# Minibinder design against the ferric uptake regulation protein

The target was the ferric uptake regulation protein from Alphaproteobacteria.

Target sequence: MTDIIREKFEKAQIRVTPQRALIVETIMESSDHPDADLIYRRAIQKDSSVSVATTYRTLNLLEEAGILRKLNMQDGKVRYEIEREDHNHLVDVENERIHEFKDERLGALMREIVGNMGYDVESFRVEVVGKKRGNTECGCIQIKVY

Starting binder sequence: SPRLKREIAELVDRLARRIGLPGSDKERMLKSFMGILARGVSKEEIEVEILAYIVSRVKDSADMFWFLDELEKILNQ

Every structure and effect on binding described here was computed, so each is a plausible estimate and none is a measurement.

## Step 1: L51→K

In the starting design, which was the first baseline, L51 on binder helix 3 packed against target Y56. With L51→K, predicted binding deteriorated sharply, and the baseline was kept. The mutant could not be placed on the target with confidence. Leucine offers a tyrosine ring a compact nonpolar surface, whereas lysine probably brought a charge to a spot where shedding water was costly.

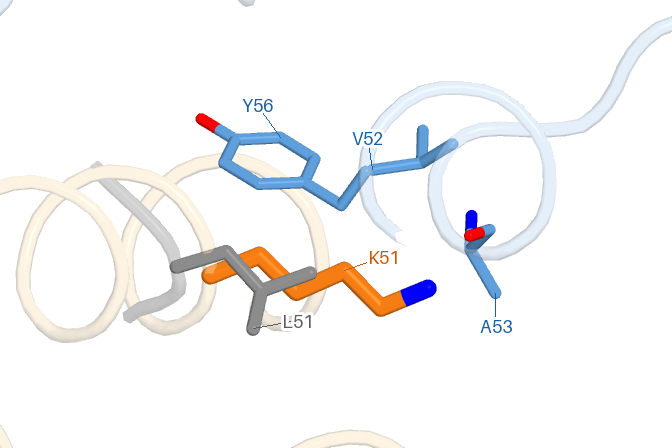
L51→K overlaid on the baseline pose near target V52, A53 and Y56, with the old side chain gray, the new one orange and target residues blue. Dashes in these pictures mark polar contacts in a single prediction; a bond that most other predictions lack is treated as absent in the text.

## Step 2: E47→A/V48→T

On binder helix 3, E47 lay against target V52, and V48 against target D37 and V52. E47→A/V48→T left the modelled hold on the target far looser than the baseline's and was dropped. No reliable binding position emerged. Alanine shortened one side chain and threonine made the other more polar, so either could have weakened the packing around target V52.

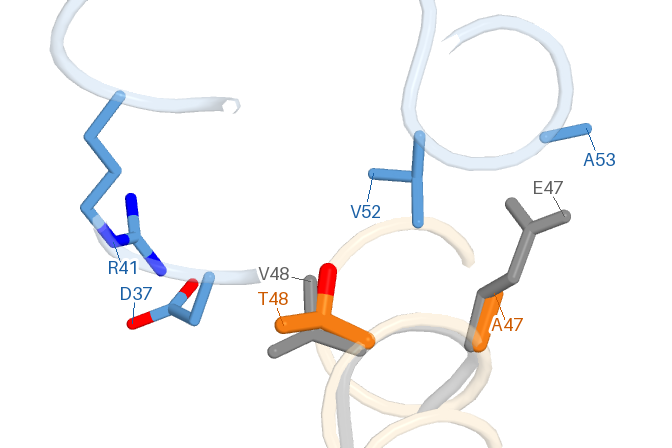
E47→A/V48→T overlaid on the baseline pose, with target D37, R41, V52 and A53.

## Step 3: V55→S

Binder V55, further along helix 3, rested on target Y56 and V78. V55→S was expected to weaken binding and was not kept. The binder adopted a different pose, in which serine made no consistent contact with the target. A small polar side chain was probably a poor substitute for the valine methyl groups that bridged these two hydrophobic residues.

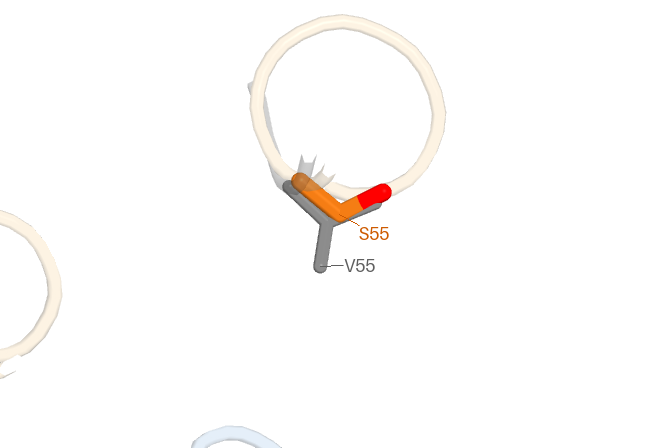
V55→S, with the baseline binder overlaid on the new pose and no target residue near enough to be drawn.

## Step 4: L15→P/S61→A

L15 on binder helix 1 had no lasting contact with the target, and S61 on binder helix 4 only grazed target N60 and E64. For L15→P/S61→A, the predicted consequence was much worse binding, so the baseline stood. The binder's placement became uncertain. Proline lacks the backbone NH that a helix needs and may have disturbed the fold, although the loss of the serine hydroxyl could also have contributed.

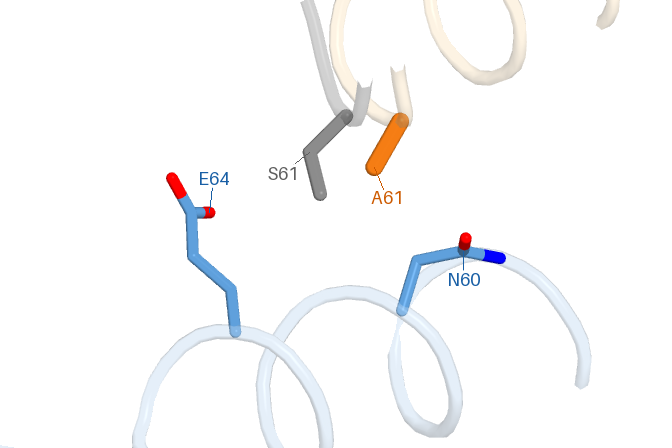
S61→A overlaid on the baseline pose, with target N60 and E64.

## Step 5: A52→F/L68→E

A52 on binder helix 3 brushed target Y56, while L68 on binder helix 4 packed against target Y56 and R57. Under A52→F/L68→E, computed binding fell far below the baseline, and the pair was discarded. There was no dependable pose to inspect. Phenylalanine may have crowded the tyrosine, and glutamate removed a nonpolar surface beside it. Any attraction between the new acid and target R57 apparently did not compensate.

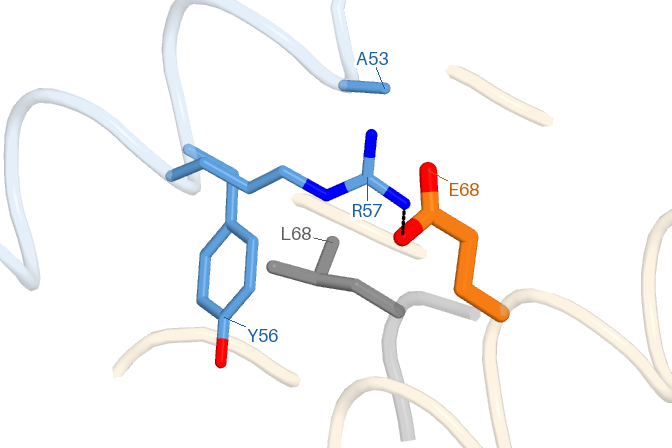
L68→E, with target A53, Y56 and R57.

## Step 6: S56→A

S56 on binder helix 3 formed a hydrogen bond with the backbone of target G76. S56→A tightened the predicted hold on the target and became the new baseline.

Alanine gave up that bond and only lightly touched target G76 and V78. Elsewhere, binder S61 gained a hydrogen bond from its backbone to target N60 and packed against target E64. The serine bond at position 56 was evidently dispensable. Alanine favors a helix and is easier to bury, which may have let the binder seat itself better.

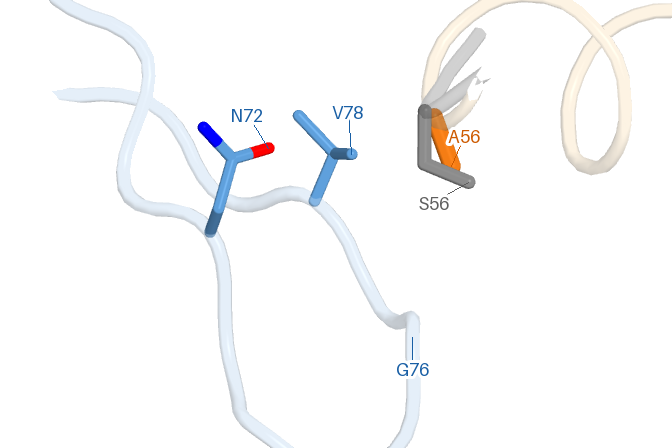
S56→A, with target N72, G76 and V78.

## Step 7: S61→H

Binder S61 now both packed against and hydrogen-bonded to target E64, alongside its backbone bond to target N60. S61→H was expected to improve binding and was carried forward with S56→A.

Histidine kept the backbone bond, packed against target N60, E63 and E64, and hydrogen-bonded to E63 in place of E64. Its ring probably suited this acidic stretch of target helix because it covered more surface than serine while still offering a hydrogen-bond donor.

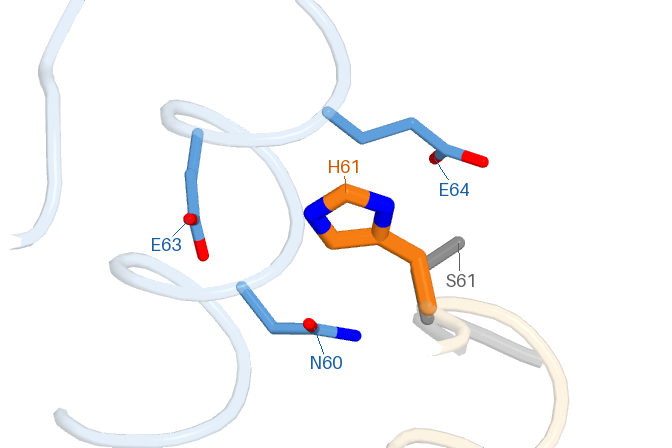
S61→H, with target N60, E63 and E64.

## Step 8: V55→E

In the updated baseline, binder V55 still packed against target Y56 and V78, and its backbone hydrogen-bonded to target K70. The computed effect of V55→E was a large loss of binding, and valine stayed. No trustworthy pose was found. Although the nearby lysine might seem a good partner for glutamate, the result suggested, as serine had, that this side chain mainly served to cover a hydrophobic patch.

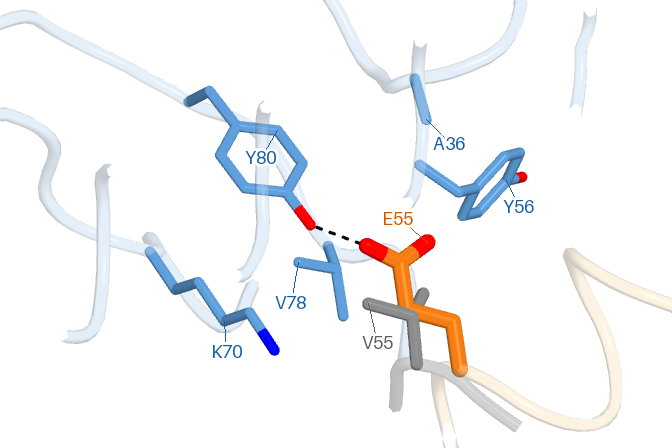
V55→E, with target A36, Y56, K70, V78 and Y80.

## Step 9: E72→V

E72 on binder helix 4 made only marginal contact with target A53. With E72→V, predicted binding dropped steeply against the baseline, and the mutation was set aside. The binder no longer had a well-defined position on the target. So light a contact did not explain the size of the loss, though valine's weaker preference for helices may have played a part.

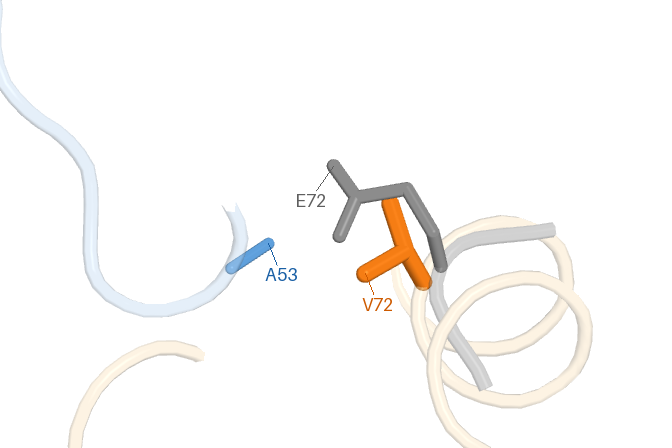
E72→V overlaid on the baseline pose, with target A53.

## Step 10: A56→V

Binder A56 sat just within reach of target G76 and V78. A56→V left the modelled hold about as it was, so the baseline retained alanine. Valine did pack against target V78, but the added contact brought no clear benefit. The position appeared to accept either small nonpolar residue.

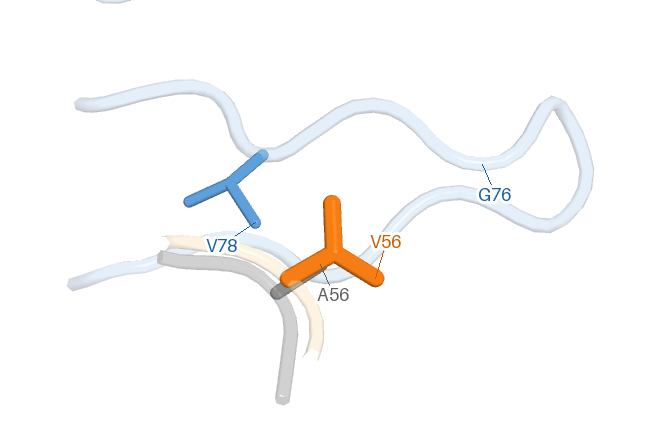
A56→V, with target G76 and V78.

## Step 11: V48→L/A52→G

Binder V48 packed against target D37 and V52, and binder A52, one helical turn away, skimmed target Y56. V48→L/A52→G was expected to strengthen binding, and both mutations joined the baseline.

Leucine kept the valine's contacts and also reached target Y40, while the glycine backbone formed a hydrogen bond with target Y56. The longer side chain may have filled spare room, and removing the alanine methyl may have let the tyrosine approach the helix. Neither mutation was tried alone, so the gain belonged to the pair.

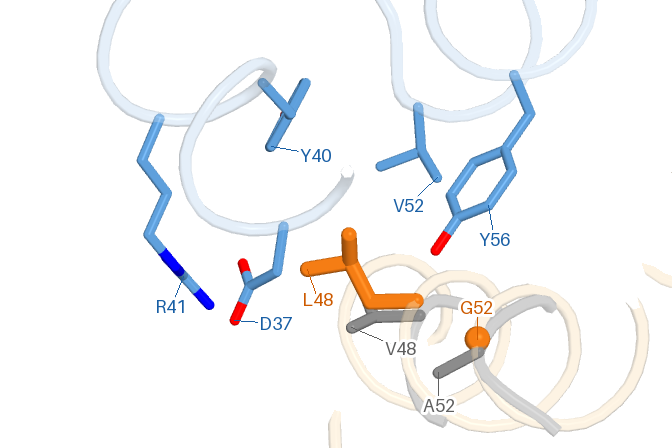
V48→L/A52→G, with target D37, Y40, R41, V52 and Y56.

## Step 12: L48→A/L51→I

Binder L48 spanned target D37, Y40 and V52, and binder L51 leaned on target Y56. The predicted consequence of L48→A/L51→I was far weaker binding, and both leucines were kept. The mutant lacked a convincing pose. Alanine was probably too short to cover the same surface, and isoleucine, which branches closer to the backbone, may have fitted the tyrosine less well. The two effects could not be separated.

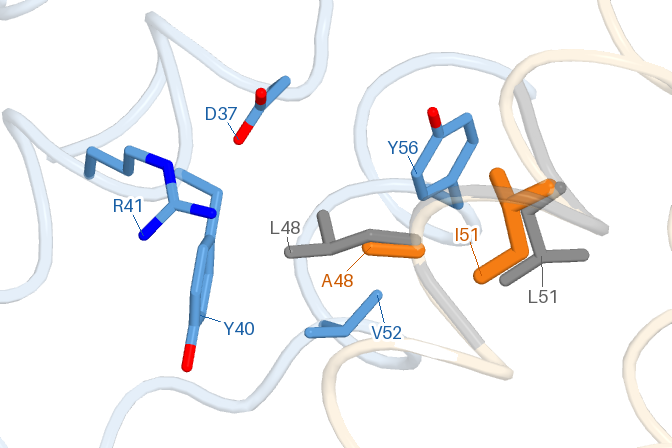
L48→A/L51→I overlaid on the baseline pose, with target D37, Y40, R41, V52 and Y56.

## Step 13: V55→P/E72→Q

Binder V55 retained its packing on target Y56 and V78 and its backbone bond to target K70, while binder E72 now packed against target A53. With V55→P/E72→Q, computed binding deteriorated greatly, and the baseline was unchanged. How the mutant would sit on the target was unclear. Proline could have distorted helix 3 at an important contact, but glutamine also removed a charge from a position already sensitive to mutation.

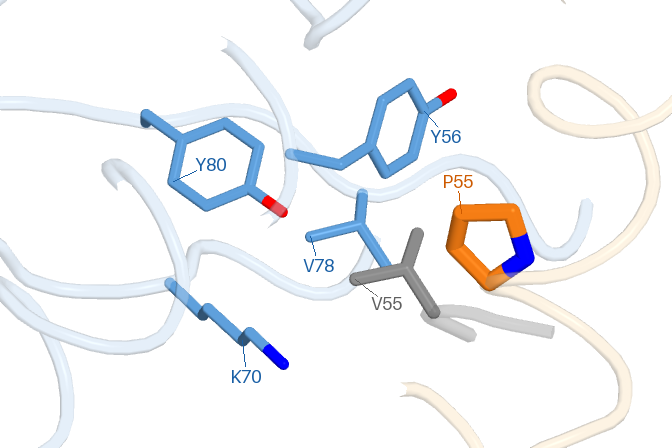
V55→P, with target Y56, K70, V78 and Y80.

## Step 14: V55→E

This mutation was repeated on the baseline containing L48 and G52, where binder V55 contacted target Y56, V78 and K70. V55→E made the predicted hold much looser and was again rejected.

This time a pose was obtained, but the glutamate lay away from the valine's partners and only grazed target S51 and A53. Binder H61 also lost its backbone bond to target N60. The hydrophobic patch seemingly could not accommodate the charge, and the disturbance extended to helix 4.

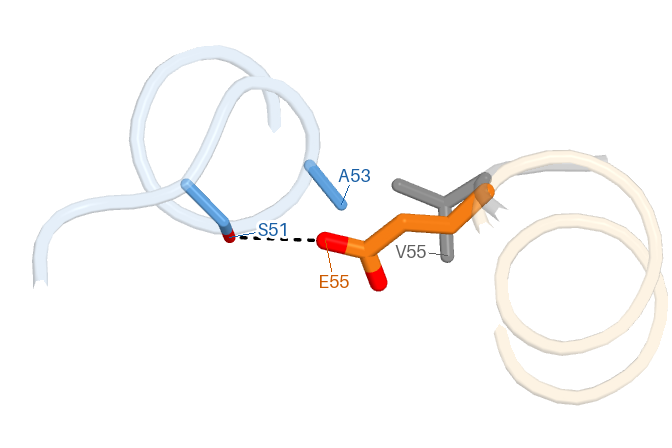
V55→E, with the baseline binder overlaid on the new pose and target S51 and A53 drawn.

## Step 15: E47→D

Binder E47 packed against target V52. E47→D was expected to weaken binding severely, so glutamate remained. The complex could not be modelled with confidence. Aspartate preserved the charge but was one methylene shorter, suggesting that reach or helix stability mattered here. Both readings also fitted the earlier pair that included E47→A.

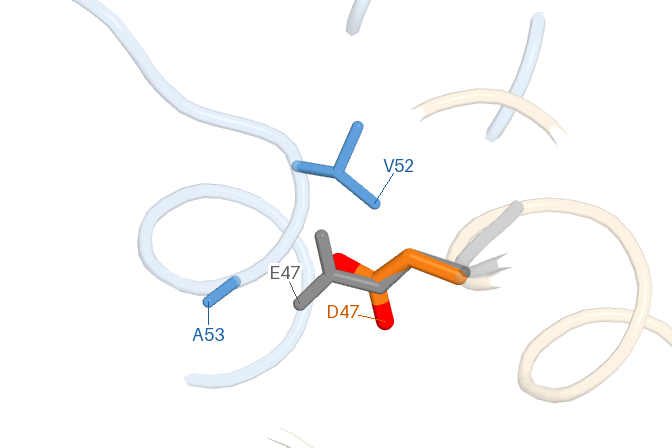
E47→D overlaid on the baseline pose, with target V52 and A53.

## Step 16: G52→Y/M64→N

The backbone of binder G52 hydrogen-bonded to target Y56, and M64 on binder helix 4 packed against target N60. For G52→Y/M64→N, the computed result was much poorer binding, and neither mutation was adopted. No credible pose remained. As in the pair containing A52→F, an aromatic ring at binder position 52 may have lacked room, but the shorter, more polar asparagine could equally have cost packing.

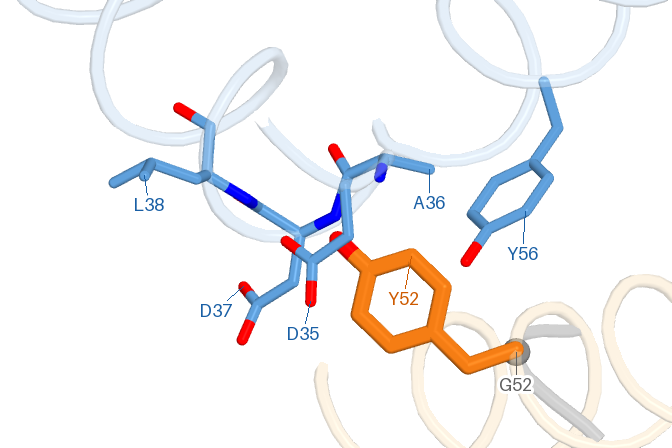
G52→Y overlaid on the baseline pose, with target D35, A36, D37, L38 and Y56.

## Final design

The best design overall came from step 11 and carried V48→L/A52→G/S56→A/S61→H. It was predicted to bind far better than the starting design, and its interface was modelled with confidence.

Final binder sequence: SPRLKREIAELVDRLARRIGLPGSDKERMLKSFMGILARGVSKEEIELEILGYIVARVKDHADMFWFLDELEKILNQ

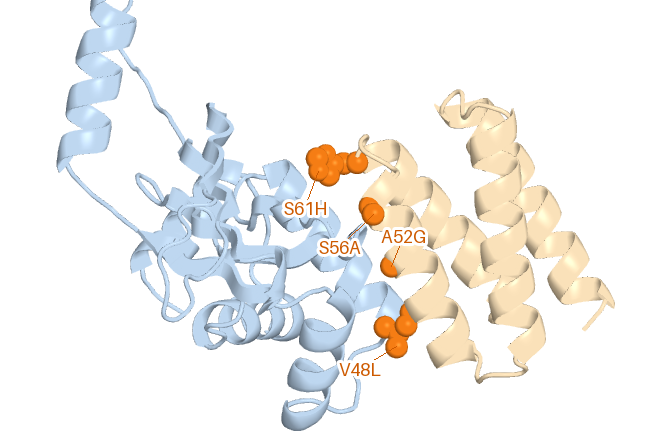
The whole final complex, with the target pale blue, the binder pale orange and side chains that differ from the start as orange spheres.

## What the predictions favored

The predictions favored a binder whose helices 3 and 4 surrounded target Y56 with nonpolar side chains, namely L51, V55 and L68. Binder V55 also covered target V78 and was best left as valine. Binder L48 and G52 were favored together, one reaching target D37, Y40 and V52 and the other offering its backbone to target Y56. Binder position 56 suited alanine or valine.

Polar residues served around this core. Histidine at binder position 61 matched target N60, E63 and E64, and glutamate was preferred at binder positions 47 and 72, beside target V52 and A53 respectively. Binder M64 packed against target N60, though it was never changed alone. Other contacts were present from start to finish but untested: binder E44 hydrogen-bonded to target Y40, binder F65 packed against target R57, N60 and L61, and binder D69 formed a salt bridge with target R57.

The clearest things to avoid were a charge at binder position 51 or 55, serine at 55, aspartate at 47 and valine at 72. On the weaker evidence of paired mutations, the predictions also disfavored aromatic rings at binder position 52, alanine or threonine at 48, glutamate at 68 and prolines within the helices.